The surface this nanobody covers is made mostly of loops, with a little helix and strand at the margins. It belongs to glutaredoxin from Methanobrevibacter, and it offers a mix of nonpolar side chains, exposed backbone and a few polar groups.

The target sequence is: MVVKVEVFTSDSCPHCPAAVNVANEAKEVLGDAADIIVCNIASEENRQKAIDLGIMAVPTIAINDEVAFVGAPALDELVNKVKSLI

The starting nanobody, 119 residues long, is: EVQLVESGGGLVQPGGSLTLSCAASGFTIIDYALAWYRQAPGKKRELVAGIDFGGLTAYMDSVKGRFTISRDNAKNSVYLQMNSLRAEDTAVYYCAAAEYEGGRWVYYWGQGTLVTVSS

The predicted pose of the binder on its target:
């Protein structure tokens, strides 16, 4: 079962690069087990999705349509959370 | 200590208007992300509107064009102007602030103010 991981970001977000880096590293570790995408809220579609999830600040990571991390987690935290959902 | 105090709720008829205010103390709002959430009885709390450090705003679809979030850094306050109110807007409205600390957002909430839209 593929775990969906969405990293919500914006263009003017000083803490978002850390979250994107962790997500990229997690993708290398998890391979096909996770579908990891960056959702930049500059897109209206992504902004509305963030609002529907109740996300008021970026970075925030949602896993399987539920907010999992409000910030930029450590690599092992993200990988372990995804593995628990496989 | 961080405090957020909402005011301005009340009973209004459909089509009416209200302005909600949120006064912050214990911090300056300039460094915080700010938002209004609402929760109707039996429903999950939902994000209504948000405003970031730079003044960028976002709204849930059902309130776009009717509600306006704004911030006044000099008064250390955030506002929600609600126009063309509908029965489905009836809820307790909460002011929220978020600061980034240690790799995560730390959220602060007000006590809420009740808005009732009823004929």
């Amino acid at each position: 079962m593929v775990v969906k991981v969405e990293v919500f970001t914006s263009d003017s977000c000083p803490h978002c690069p850390a979250a994107v880096n962790v997500a990229n590293e997690a993708k290398e570790v998890l391979g096909d087990a996770a579908d990891i995408i960056v959702c930049n809220i500059a897109s209206e579609e992504n902004r509305q999705k963030a609002i529907d999830l109740g996300i008021m600040a970026v970075p925030t990571i949602a896993i399987n349509d539920e907010v999992a991390f409000v910030g930029a987690p450590a690599l092992d935290e993200l990988v372990n959370k995804v593995k628990s959902l496989i | 200590e961080v405090q957020l105090v909402e005011s301005g709720g009340g009973l209004v008829q459909p089509g009416g208007s209200l302005t909600l205010s949120c006064a912050a103390s214990g911090f300056t709002i300039i460094d915080y992300a700010l938002a209004w959430y609402r929760q109707a009885p039996g429903k999950k709390r939902e994000l209504v509107a948000g405003i970031d450090f730079g003044g960028l705003t976002a709204y849930m679809d059902s309130v776009k064009g009717r509600f306006t979030i704004s911030r006044d850094n000099a008064k250390n306050s955030v506002y929600l102007q609600m126009n063309s109110l509908r029965a489905e807007d009836t809820a307790v409205y909460y002011c929220a602030a978020a600061e980034y600390e240690g790799g995560r957002w730390v959220y602060y909430w007000g006590q809420g103010t009740l808005v009732t839209v009823s004929s």

Every structure and every effect on binding described here is inferred by computation, not observed in an experiment. Residues are numbered sequentially along each chain, without an antibody numbering scheme. Each round mutates the incumbent, the best design so far.

What happens when the nanobody's alanine 98 is changed to leucine? Ala98 sits in CDR3, the third binding loop, against the target's Met56. The variant is a much poorer predicted binder, with no reliable placement on the target. Leucine probably needs more room than this spot allows.

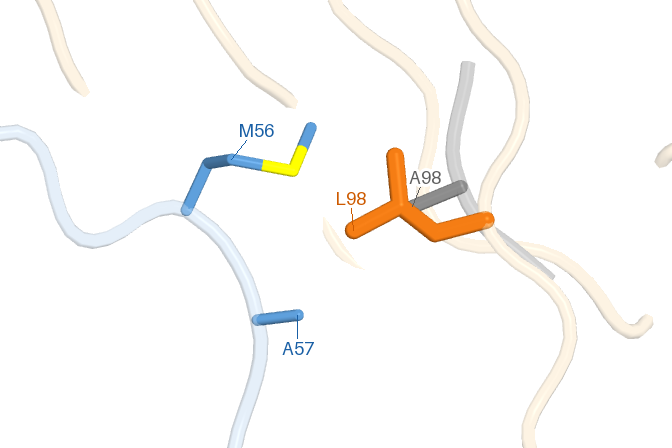
Alanine 98 to leucine beside target Met56 and Ala57, with the old side chain gray, the new one orange and target residues blue. Here and below, any dashes link polar atoms that lie close in one sampled model; the discussion ignores those that don't recur across predictions.

How about alanine 96 to tyrosine together with arginine 104 to isoleucine? Both are in CDR3, where Ala96 grazes the target's Met56 and Arg104 brushes its Val70 and Gly71. The pair makes a far poorer predicted binder, and no convincing complex forms. Tyrosine may crowd the methionine, but either mutation could be responsible.

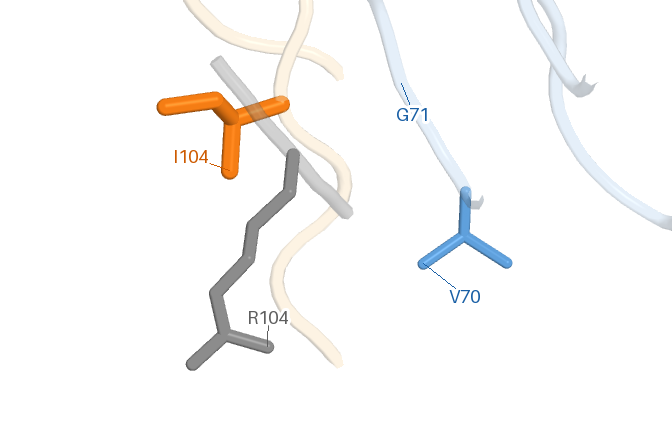
Arginine 104 to isoleucine near target Val70 and Gly71, with the variant laid onto the incumbent's pose.

What comes of threonine 28 to serine and alanine 33 to valine, both in CDR1? Thr28 has no lasting contact with the target, and Ala33 only just reaches its Met56 and Ala57. This is a better predicted binder, and both mutations pass into the new incumbent. Ser28 stays out of contact, while Val33 settles against Met56. The added nonpolar contact is the likelier cause, though neither mutation is tested alone.

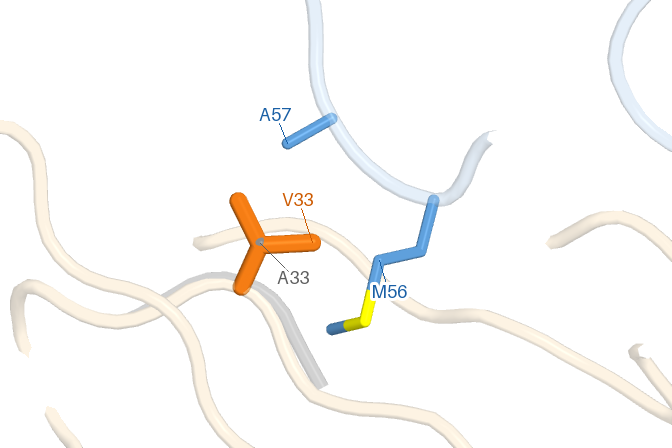
Alanine 33 to valine beside target Met56 and Ala57.

Does alanine 58 to valine make a difference? In the incumbent, this CDR2 alanine rests on Ile51, in a helix of the target. The variant is about as good a predicted binder, so alanine stays. Valine touches the target's Arg47 as well as Ile51, but that contact appears to add little.

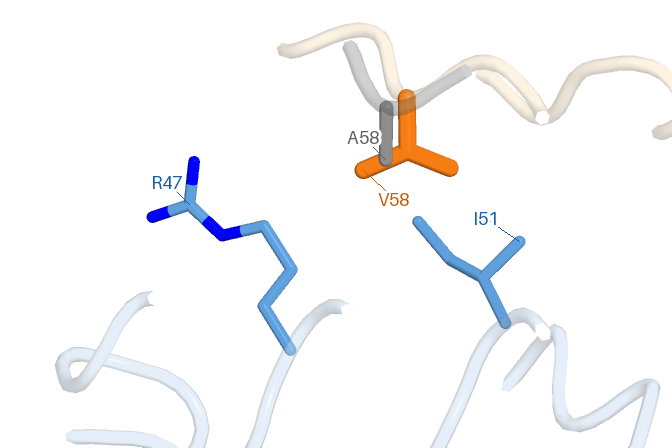
Alanine 58 to valine beside target Arg47 and Ile51.

And tyrosine 100 to isoleucine? This CDR3 tyrosine lies against the target's His15, Pro59 and Gly71 and hydrogen-bonds to the backbone of its Ala72. The result is a much poorer predicted binder that lacks a dependable pose. Isoleucine keeps the nonpolar character, but presumably cannot replace the ring's broad face, reach and hydroxyl.

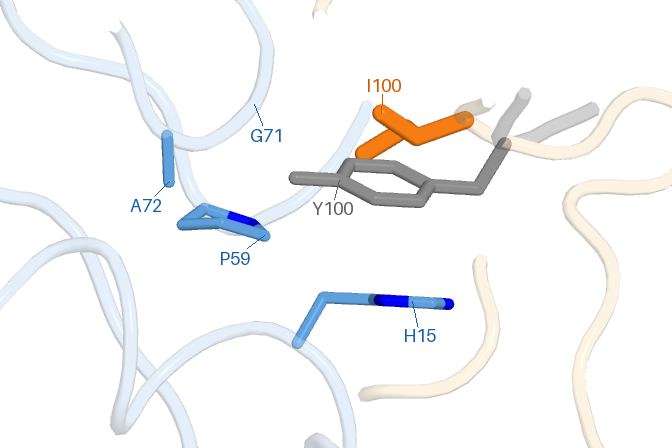
Tyrosine 100 to isoleucine among target His15, Pro59, Gly71 and Ala72.

What does valine 33 to phenylalanine do? Val33 currently leans on the target's Met56. The swap gives a far poorer predicted binder. The ring reaches target Met56, Ala57 and Val58, while the nanobody's Leu56 and Trp105 gain packing against target Arg47 and Pro59, respectively. Its Tyr100, however, loses touch with target Gly71. The bulky ring may shift the whole fit, so that more contacts add up to a less favorable interface.

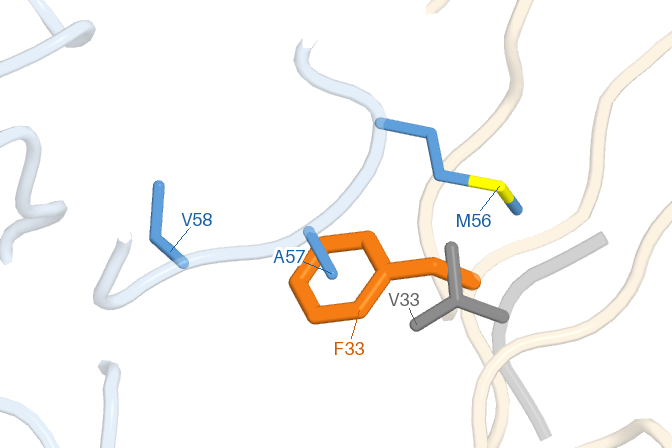
Valine 33 to phenylalanine beside target Met56, Ala57 and Val58.

How does tyrosine 107 to glutamate fare? From CDR3, Tyr107 covers the target's Met56 and Val70. A much poorer predicted binder results, and it cannot be placed with confidence. The likely problem is that a charged group, which prefers water, replaces a ring lying on nonpolar side chains.

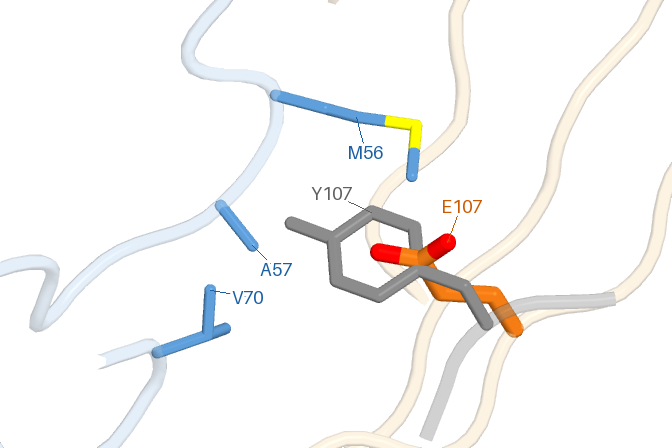
Tyrosine 107 to glutamate near target Met56, Ala57 and Val70.

What about glycine 103 to tyrosine? This CDR3 glycine makes a backbone-to-backbone hydrogen bond with the target's Ala72. As a predicted binder the variant is essentially level with the incumbent, which keeps its glycine. The backbone bond survives, as it needs no particular side chain, although the nanobody's Tyr100 loses its own bond to Ala72.

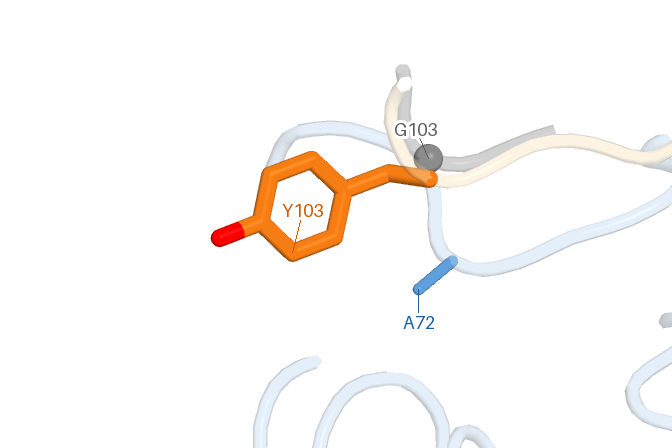
Glycine 103 to tyrosine beside target Ala72.

Where does tyrosine 100 to aspartate lead? The ring being replaced is the one that meets target His15, Pro59, Gly71 and Ala72. This round yields a poorer predicted binder. Asp100 trades those contacts for a hydrogen bond to His15. Elsewhere, the nanobody's Ala98 gains contact with target Met56 as its Leu47 loses it, Arg104 bonds to the target's Ala72 backbone, and Trp105 drops its bond to target Pro59. The new polar contacts may explain why aspartate costs less than isoleucine.

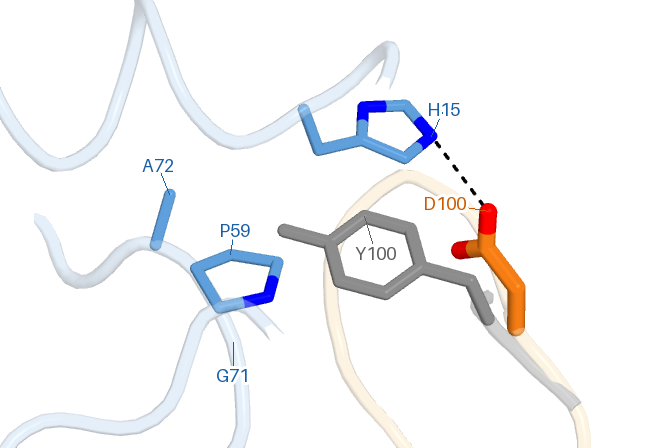
Tyrosine 100 to aspartate among target His15, Pro59, Gly71 and Ala72.

What is the effect of tyrosine 59 to valine? Tyr59, in CDR2, only skims the target's Gln48 and Ile51. The variant is a far poorer predicted binder, with no trustworthy pose. Such light contacts do not explain the loss; perhaps the ring supports the nanobody's own structure.

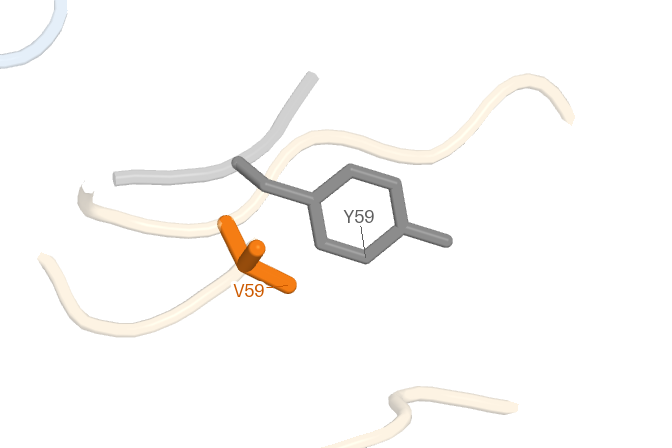
Tyrosine 59 to valine, with no target residue close enough to draw.

What if tyrosine 59 to asparagine is paired with tryptophan 105 to leucine? Tyr59 is at the fringe, near target Gln48 and Ile51. Trp105, in CDR3, lies against the target's Ala57, Val58 and Val70, hydrogen-bonds to the backbone of Val58 and Pro59, and pairs its own backbone with that of Val70. Together the mutations make a much poorer predicted binder that finds no clear seat. Leucine lacks tryptophan's flat surface and ring NH, but the change at 59 could also account for the result.

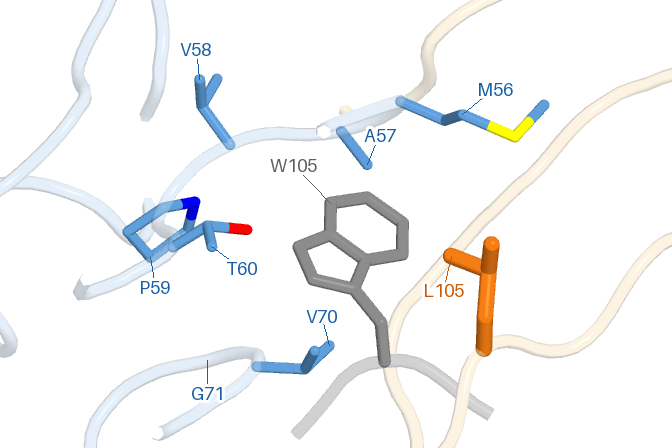
Tryptophan 105 to leucine amid target Met56 through Thr60, Val70 and Gly71.

How does tyrosine 59 to threonine compare with the incumbent? Here too the old ring makes only glancing contact with target Gln48 and Ile51. Threonine gives a far poorer predicted binder. It keeps both faint contacts, and the nanobody's Val33 even gains one with target Ala57. The interface offers no explanation, which again suggests a structural role for the tyrosine.

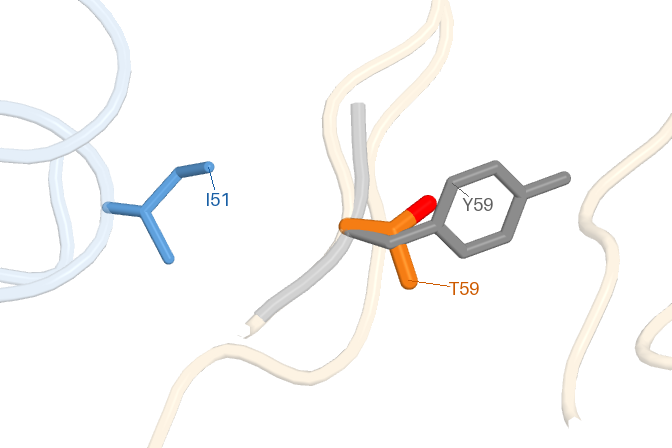
Tyrosine 59 to threonine near target Ile51.

What follows from alanine 58 to phenylalanine? The alanine's methyl group sits against the target's Ile51. The variant is a better predicted binder and becomes the incumbent. Phe58 keeps Ile51 and extends to target Met56. Valine does not reach the methionine from here, so spanning these two nonpolar side chains is plausibly what helps.

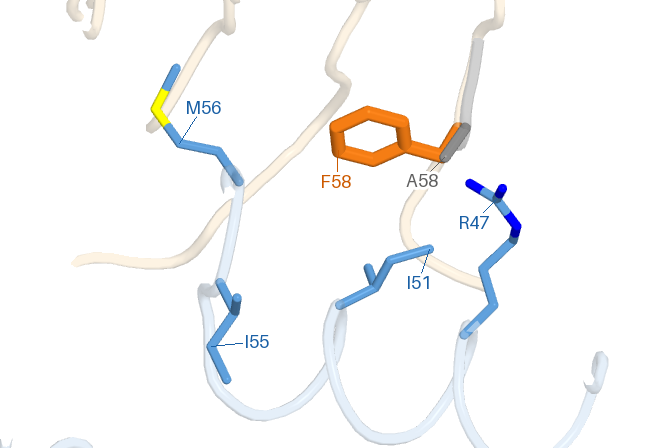
Alanine 58 to phenylalanine beside target Arg47, Ile51, Ile55 and Met56.

Does phenylalanine 53 to glutamate matter? This CDR2 residue has no consistent contact with the target. The mutation produces a better predicted binder and is carried forward. Glu53 makes no steady contact either, so the interface does not explain the gain. A charged side chain may simply suit a spot that the target leaves uncovered.

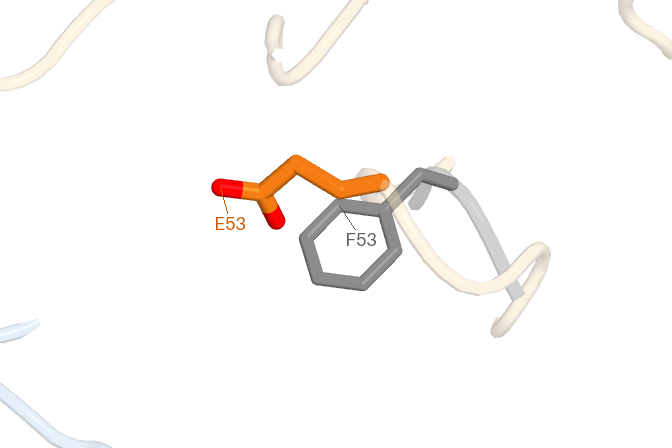
Phenylalanine 53 to glutamate, with no target residue near enough to show.

What of valine 33 to glutamate? The valine is in contact with the target's Met56. This variant is a much poorer predicted binder. Glu33 merely grazes target Met56 and Ala57, and the nanobody's Asp61, Ala96 and Tyr100 lose their respective contacts with target Gln48, Met56 and Gly71. A charge beside the methionine probably loosens the surrounding fit.

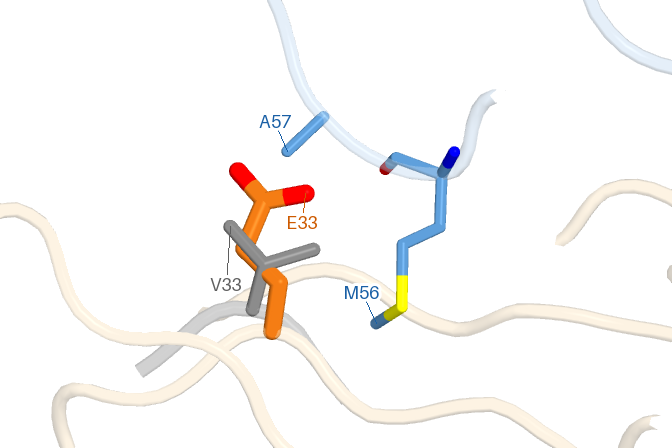
Valine 33 to glutamate beside target Met56 and Ala57.

How do glycine 103 to serine and tryptophan 105 to tyrosine play out together? Gly103 bonds to the target's Ala72 backbone, while Trp105 engages its Ala57, Val58, Pro59 and Val70. The outcome is a far poorer predicted binder. Ser103 keeps its backbone bond, and Tyr105 retains all but the bond to Pro59. The nanobody's Arg104 picks up target Pro73, but its Tyr100 comes away from Pro59, Gly71 and Ala72. Since position 103 tolerates tyrosine, suspicion falls on the smaller ring at 105, though this round cannot separate the two.

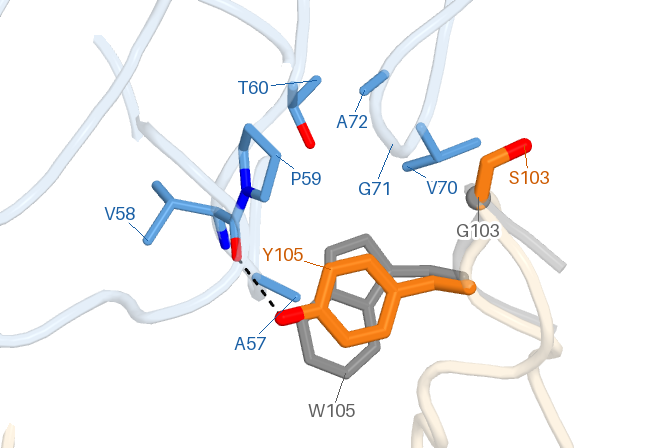
Tryptophan 105 to tyrosine and glycine 103 to serine, with target Ala57 through Thr60 and Val70 through Ala72.

What happens with leucine 34 to isoleucine plus tyrosine 100 to glycine? Leu34, in CDR1, brushes the target's Met56, and Tyr100 spans its His15, Pro59, Gly71 and Ala72. The combination is a much poorer predicted binder with no credible pose. Removing the ring is the likely cause, given the other substitutions at 100, but Ile34 may contribute.

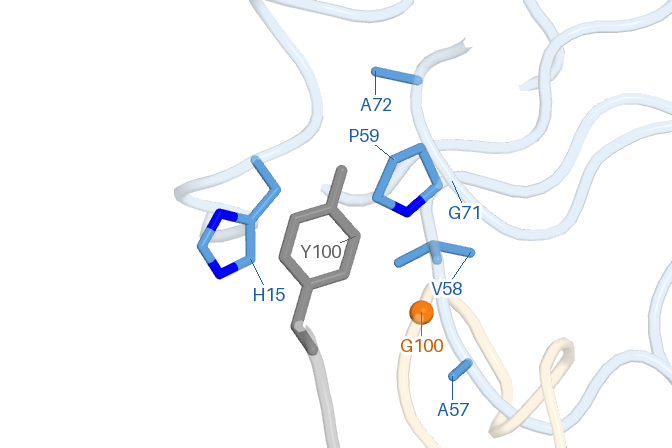
Tyrosine 100 to glycine near target His15, Pro59, Gly71 and Ala72, with the variant laid onto the incumbent's pose.

And phenylalanine 58 to alanine with tyrosine 100 to arginine? Phe58 bridges target Ile51 and Met56, while Tyr100 rests on target His15, Pro59 and Gly71 and bonds to Ala72. These mutations leave a far poorer predicted binder, whose position on the target is uncertain. Both probably cost something: one undoes an earlier gain, and the other puts a flexible, charged chain in place of a rigid ring.

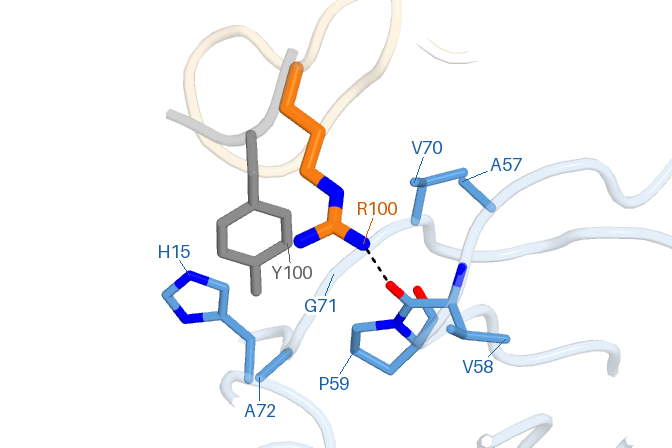
Tyrosine 100 to arginine near target His15, Pro59, Gly71 and Ala72.

The best design overall carries threonine 28 to serine, alanine 33 to valine, phenylalanine 53 to glutamate and alanine 58 to phenylalanine. It is a far better predicted binder than the start, with moderate confidence in its modelled interface.

Its sequence is: EVQLVESGGGLVQPGGSLTLSCAASGFSIIDYVLAWYRQAPGKKRELVAGIDEGGLTFYMDSVKGRFTISRDNAKNSVYLQMNSLRAEDTAVYYCAAAEYEGGRWVYYWGQGTLVTVSS

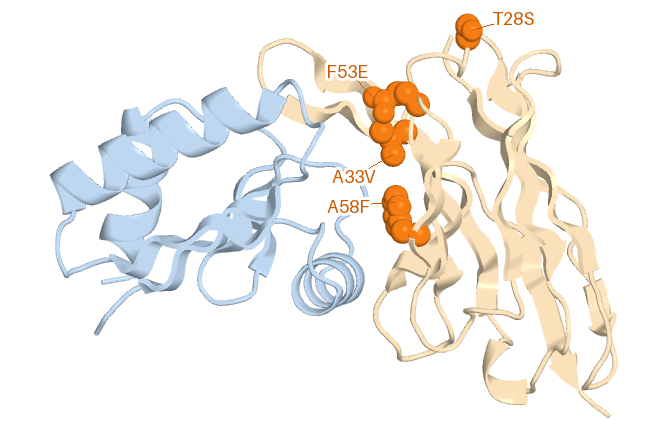
The whole final complex, with the target pale blue, the nanobody pale orange and side chains that differ from the start as orange spheres.

So what does this target want? The predictions favor a fitted, nonpolar enclosure for its Met56. The nanobody builds one from small residues, Val33, Ala35, Ala96 and Ala98, together with the larger Tyr37, Leu47, Phe58 and Tyr107. Tyr37 also hydrogen-bonds to the target's Gly54 backbone, and Phe58 links the methionine to target Ile51. At the edge, the nanobody's Lys64 forms a salt bridge with target Glu44, though no round tests it.

Along the target's loops around Pro59 and Gly71, the predictions favor aromatic side chains that both pack and hydrogen-bond to backbone: tyrosine at nanobody position 100 and, on less direct evidence, tryptophan at 105. They also favor keeping the nanobody's Tyr59 and placing glutamate at 53, for reasons the contacts do not reveal, while position 103 has some latitude. They argue against extra bulk at 98, a large ring at 33, negative charge at 33 or 107, and giving up the tyrosine at 100.